# Fitting a minibinder to a DUF6596 domain-containing protein

The binder covers a largely helical surface, where leucines, alanines and aromatic rings lie among polar and charged side chains. This surface belongs to a DUF6596 domain-containing protein from Micrococcales. All structures and binding effects described here are computed, not measured.

Target sequence: MLVAELLGDEPEAWGLAALLTFAQSRAPARASEPWPPIQEQDTALWDSRLIRQAEAFLHRAHRLGAPLGRFQLEAAIQSVHGDRKRTGRLDTGRLLQLYDGLIAVAPTQGAVAARAAVLAADK

Starting binder: MKIDEAREFFKKAMEEAGDDPSAQISAAFIALQDLLELAESGSASPEEFSEFYRAIRSASEKLSFYLIN

Predicted structure:
Amino acid sequence: MLVAELLGDEPEAWGLAALLTFAQSRAPARASEPWPPIQEQDTALWDSRLIRQAEAFLHRAHRLGAPLGRFQLEAAIQSVHGDRKRTGRLDTGRLLQLYDGLIAVAPTQGAVAARAAVLAADK
Amino acid sequence: MKIDEAREFFKKAMEEAGDDPSAQISAAFIALQDLLELAESGSASPEEFSEFYRAIRSASEKLSFYLIN
């Protein structure tokens, strides 16, 4: 049976799936202590297979057309970071737009601090 | 696999992770994979499925800082 019929909030469920899969893709980069900030992590350590899987989950969420919830926004942010492995560049403009959206839906100190870190790194 | 087994593995994995956020993320990821597999097989009631999903979601909400950083 389809996940949608069982979960009741299918776009956010696919968003959560994407988010956890993105986070797991970076597990090898988190073995160092202290836990390095995502922008300082060596993208060679990121698992490309899991990144592609996470992208597929996020795409399924997007195809449903619902307004973006917190998990979809968080996953979209991770997708922009994942693109750095492929392109070598970080799209800070898109990151800032996504963080603005996330803060509007779920204003946390963590999200505000993360947005500030993006601005500081955009030199 | 059965939903009760998947929920028990998730509970034990979270207990073993303790305060280690990376281990907690791995446990939640594995539980999510089990959930998706159970959904495809149709082997769990909607209520059981919703309860397992909510447990995974709750753990993930507590990990929000680590999931986005």

The 69-residue binder meets the target with its second and third helices and its C-terminal loop. Mutations always refer to the binder, and each variant is compared with the parent, the best design so far.

## Glu40Asp and Pro46Lys

What do Glu40Asp in helix 2 and Pro46Lys in helix 3 do? Predicted affinity stays level, so the parent stands. Asp40 gives up a faint touch on target Met1, while Lys46 rests against target Leu6 as proline did.

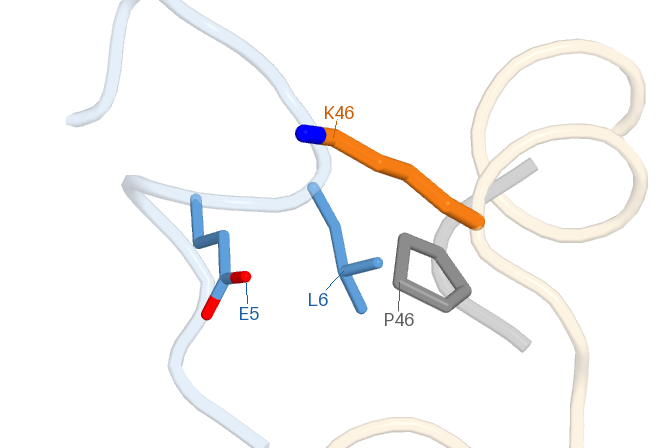
Pro46Lys near target Glu5 and Leu6, with the old side chain gray, the new one orange and target residues blue. Here and below, any dashes link polar atoms that lie close in one sampled model; only those that persist from model to model count as bonds in the text.

## Gln33Glu and Pro46Met

How does Gln33Glu in helix 2 fare with Pro46Met? The variant ranks alongside the parent and is dropped. Glu33 loses marginal contacts with target Thr21, Gln53 and Phe57. Met46 still meets target Leu6, which seems to accept varied neighbors.

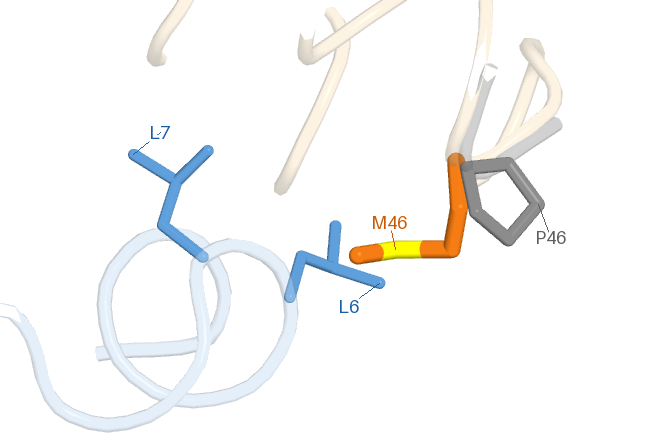
Pro46Met beside target Leu6 and Leu7.

## Phe49Ile and Tyr66Phe

Do Phe49Ile in helix 3 and Tyr66Phe in the loop matter? The predicted effect is neutral, and neither is kept. Ile49 preserves the contact with target Leu6, and Phe66 that with target Trp35. Neither the ring at 49 nor the hydroxyl at 66 appears essential.

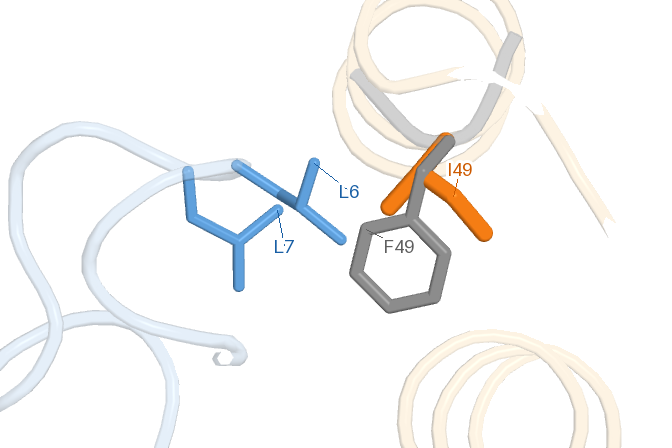
Phe49Ile beside target Leu6 and Leu7.

## Ala39Arg and Glu61Ile

What follows from Ala39Arg in helix 2 and Glu61Ile in helix 3? The pair is predicted to improve binding and becomes the parent. Arg39 trades light contacts with target Met1, Val3 and Leu6 for one with Glu5. Ile61 lies against target Phe71, as glutamate did. An uncharged side chain may suit that ring better, but neither mutation is tested alone.

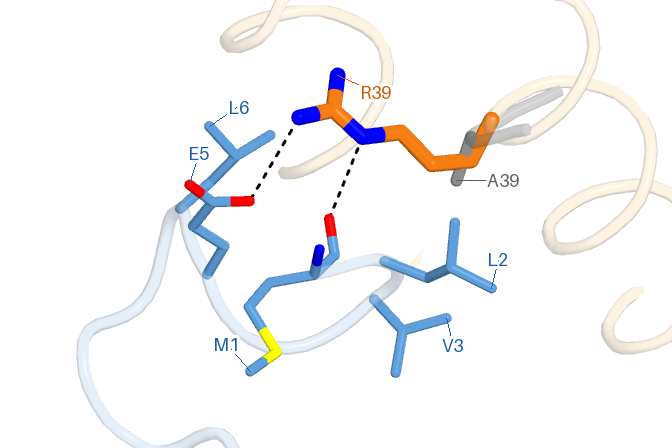
Ala39Arg near target Met1, Leu2, Val3, Glu5 and Leu6.

## Arg54Met and Ile61Gln

And Arg54Met with Ile61Gln, both in helix 3? The ranking hardly moves, leaving the parent in place. Position 54 has no lasting target contact either way. Gln61 still leans on target Phe71, so a hydrophobic residue does not seem required there.

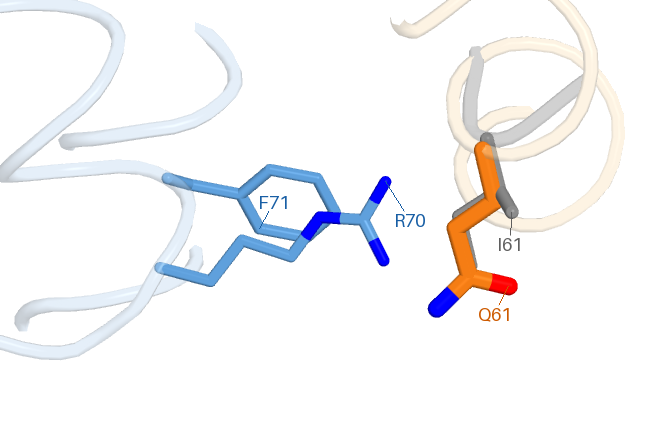
Ile61Gln beside target Arg70 and Phe71.

## Tyr53Arg and Ser60Leu

What happens with Tyr53Arg and Ser60Leu in helix 3? Predicted affinity decreases sharply, and both are discarded. Tyr53 covered target Leu7, Ala13 and Leu16; arginine instead hydrogen-bonds to the backbone of target Leu6. Leu60 presses on target Leu16 and Leu20, which serine only grazed, while contacts with target Phe71 and Glu74 vanish. Lost nonpolar cover, crowding at 60, or both could be responsible.

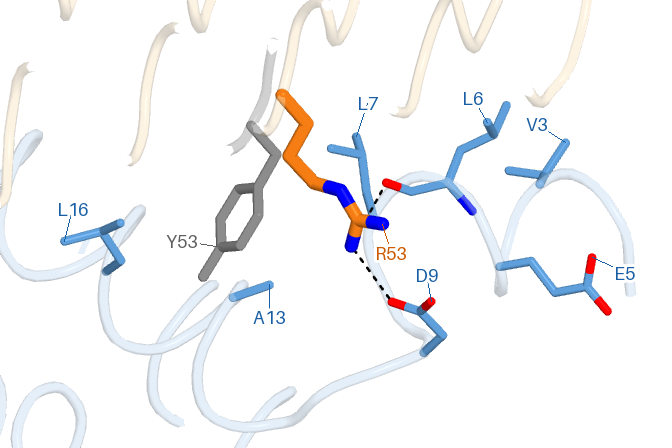
Tyr53Arg near target Leu6, Leu7, Ala13 and Leu16.

## Pro21Val and Ile61Val

How do Pro21Val in helix 2 and Ile61Val compare with the parent? They rank about equally with it and are set aside. The valines retain the old partners, target Trp35 for position 21 and target Phe71 for 61, suggesting that small nonpolar groups suffice.

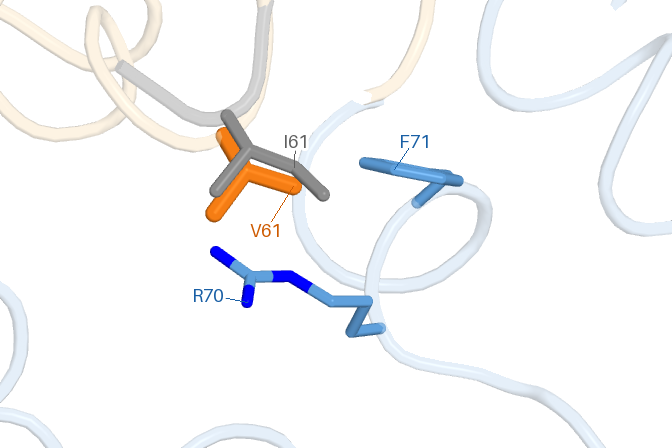
Ile61Val beside target Arg70 and Phe71.

## Leu67Val and Asn69Asp

What do the loop mutations Leu67Val and Asn69Asp bring? Predicted binding is essentially unchanged, so the parent remains. Asp69 keeps its backbone bond to target Ile38 and adds salt bridges to target Arg26 and Arg30. Position 67 leaves target Leu19, Leu20 and Arg26 for Gly110. Gains and losses may cancel.

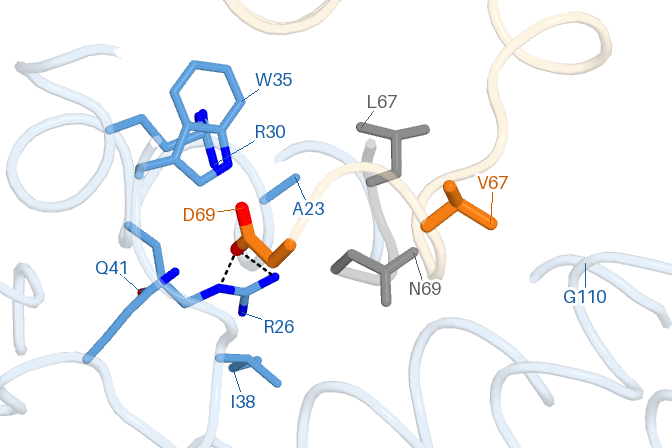
Asn69Asp and Leu67Val near target Arg26, Arg30, Ile38 and Gly110.

## Arg39Phe and Glu40Lys

Do Arg39Phe and Glu40Lys in helix 2 shift the ranking? Not appreciably, and neither is adopted. Phe39 settles on target Val3 and Ala4, where arginine only brushed Glu5, while Lys40 loses glutamate's contact with target Leu2. Position 39 apparently need not be positive.

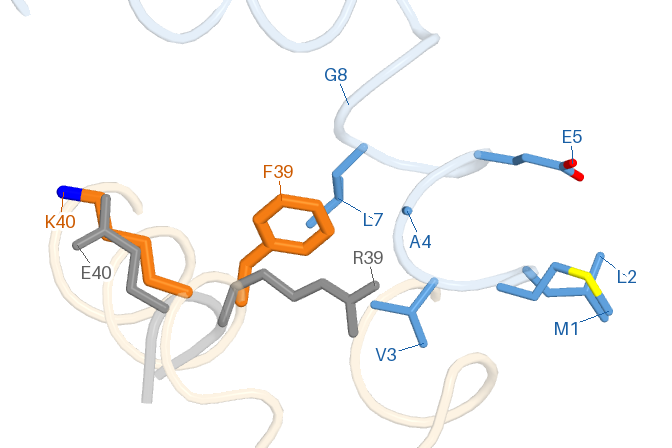
Arg39Phe and Glu40Lys near target Leu2, Val3, Ala4 and Glu5.

## Ser64Gln and Tyr66Glu

What comes of Ser64Gln and Tyr66Glu in the loop? Predicted affinity increases, making this the new parent. Ser64 hydrogen-bonded to target Arg70 and Glu74; the longer glutamine bonds to target Glu74, Thr108 and the backbone of Ala111. Glu66 largely abandons tyrosine's contact with target Trp35. Glutamine's reach is a plausible explanation, though its contribution is not isolated.

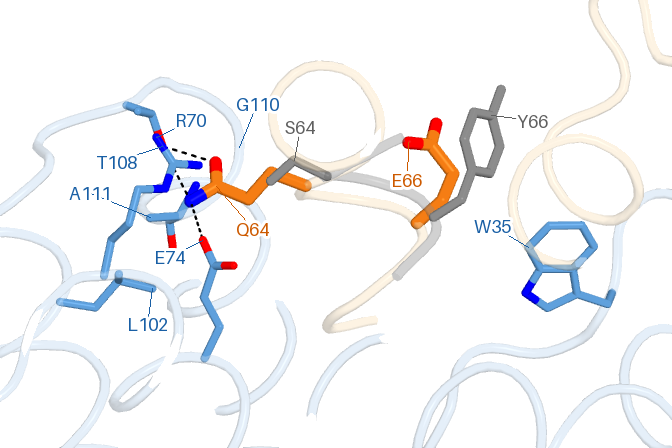
Ser64Gln and Tyr66Glu near target Trp35, Glu74, Thr108 and Ala111.

## Phe29Tyr and Leu32Gln

How does helix 2 take Phe29Tyr and Leu32Gln? The predicted effect is negligible, and the parent is retained. Tyr29 stays on target Thr21 and Gln24, and Gln32 on target Ala17 and Leu20. The added polarity seems tolerable with this packing preserved.

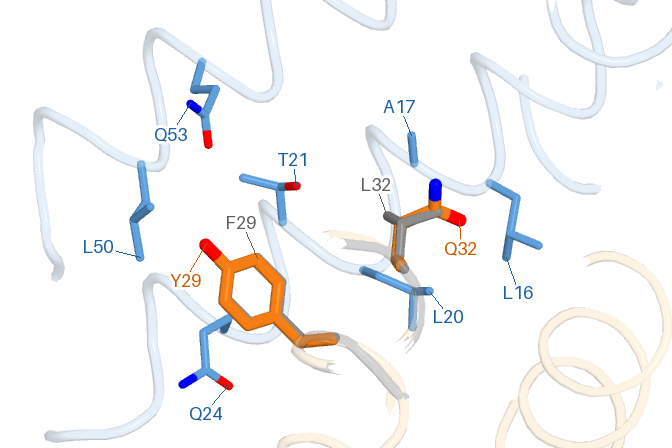
Phe29Tyr and Leu32Gln near target Ala17, Leu20, Thr21 and Gln24.

## Ile25Ala and Tyr53Trp

What about Ile25Ala in helix 2 with Tyr53Trp? This variant ranks lower and is rejected. Alanine loses isoleucine's packing against target Ala23 and Arg30. Trp53 keeps tyrosine's partners, target Leu7, Ala13 and Leu16, but contacts with target Trp14 disappear elsewhere. A gap at 25 or a bulkier ring shifting the helices could explain the decline.

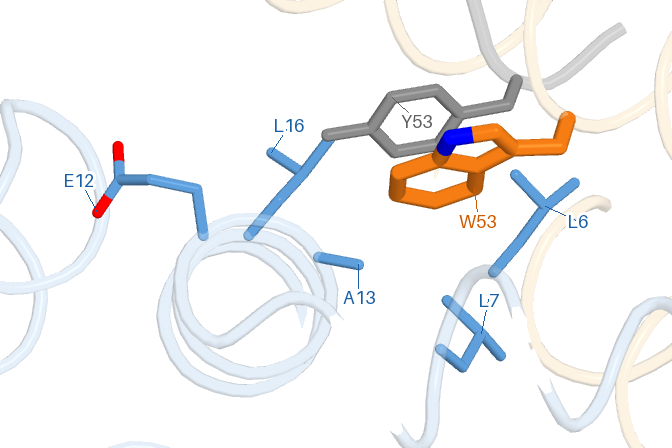
Tyr53Trp beside target Leu7, Ala13 and Leu16.

## Ala28His and Leu36Gly

Where do Ala28His and Leu36Gly in helix 2 lead? They are predicted to impair binding severely and are not kept. Glycine removes leucine's packing on target Trp14 and Phe57 and may also loosen the helix. His28 still touches target Leu20, but its extra bulk could share the blame.

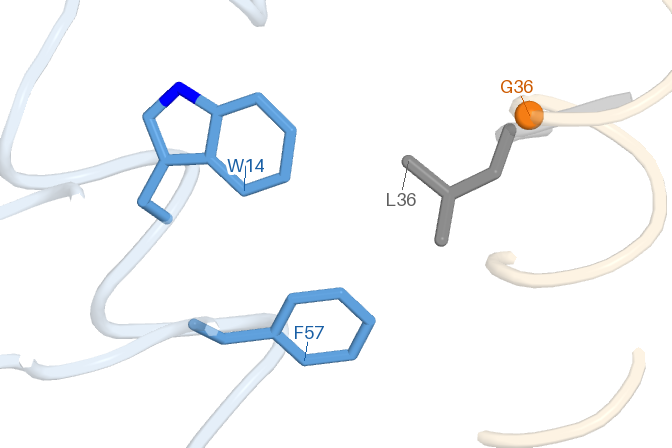
Leu36Gly beside target Trp14 and Phe57.

## Ile25Gln and Ser60Phe

What results from Ile25Gln and Ser60Phe? The predicted effect is strongly negative, so the parent stays. Gln25 keeps target Ala23, loses Arg30 and hydrogen-bonds to Gln24 and the Leu20 backbone. Phe60 spreads over target Leu16, Leu19, Leu20 and Ala23, while binder Ala28 loses target Leu20. The added contacts do not explain the drop; crowding at 60, as suspected for leucine, or burying a polar group at 25 might.

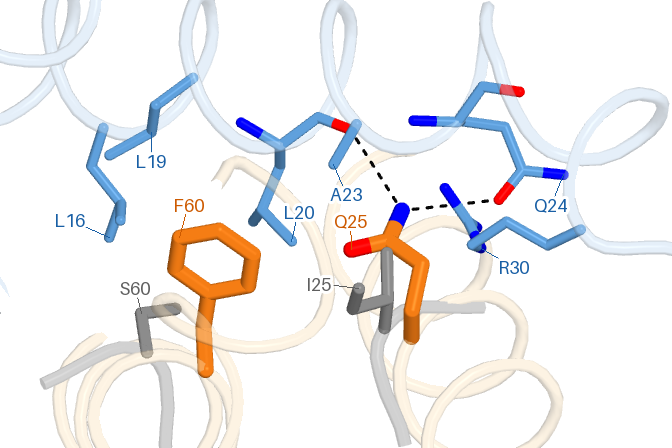
Ile25Gln and Ser60Phe near target Leu16, Leu20, Ala23 and Gln24.

## Ser26Thr and Phe65Ala

What changes with Ser26Thr in helix 2 and Phe65Ala in the loop? Predicted affinity holds steady, and the parent continues. Thr26 keeps the hydrogen bond to target Gln24 and adds packing against it. Ala65 gives up the ring's contacts with target Gly110, Ala113 and Ala114, which are perhaps dispensable or offset by threonine.

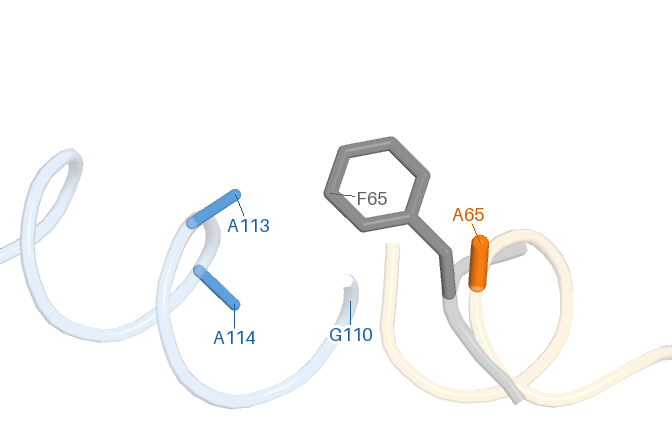
Phe65Ala near target Gly110, Ala113 and Ala114.

## Ala28Ser and Leu32Phe

How do Ala28Ser and Leu32Phe in helix 2 fare? The variant ranks higher, and both are carried forward. Ser28 stays against target Leu20. Phe32 keeps target Ala17 and Leu20 and also reaches Leu16, which binder Tyr53 releases. The ring may cover this nonpolar patch more fully than leucine or glutamine, although serine could contribute.

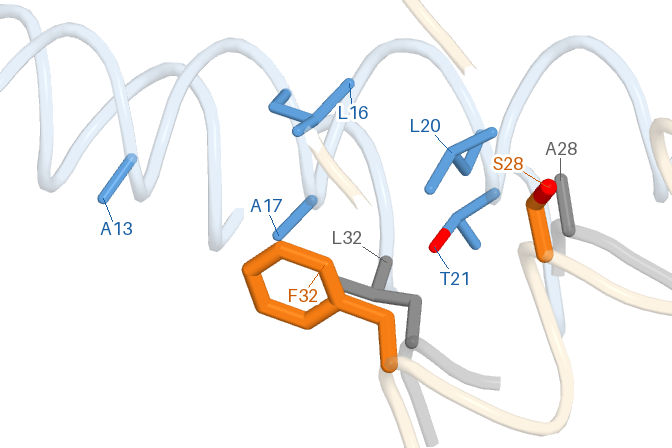
Leu32Phe and Ala28Ser near target Leu16, Ala17 and Leu20.

## The resulting design

This last variant is the best overall, ranking far above the start with a confidently predicted interface. It carries Ala28Ser, Leu32Phe, Ala39Arg, Glu61Ile, Ser64Gln and Tyr66Glu. Its loop sits differently, with Phe65 on target Leu19, Leu20 and Ala23, and Glu66 hydrogen-bonded to target Thr108.

Final binder: MKIDEAREFFKKAMEEAGDDPSAQISASFIAFQDLLELRESGSASPEEFSEFYRAIRSASIKLQFELIN

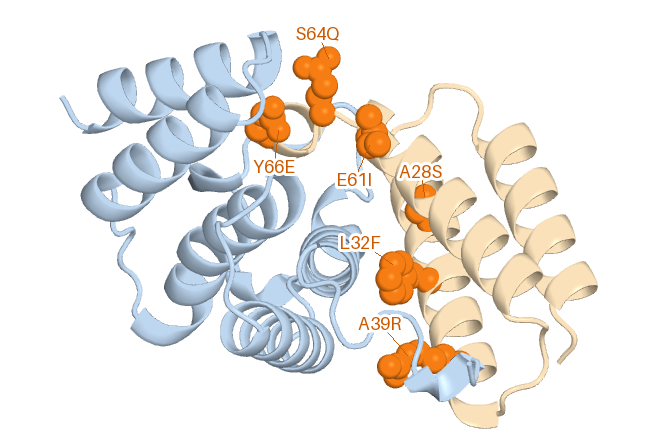
The final complex, with the target pale blue, the binder pale orange and side chains that differ from the start as orange spheres.

## What this target wants

The predictions favor nonpolar cover along the target helix running from Ala13 to Gln24. Binder Ile25, Phe32, Leu36 and Tyr53 supply it, with a ring at 29 and small residues at 28 and 60. They also favor an uncharged residue at 61 and polar loop residues at 64 and 66, able to reach toward target Thr108 and Ala111. Binder positions 21, 40, 46, 49 and 54 appear permissive.

Because mutations come in pairs, the warnings are tentative. The models argue against bulk at 28 or 60, glycine at 36, alanine or glutamine at 25, and arginine or tryptophan at 53.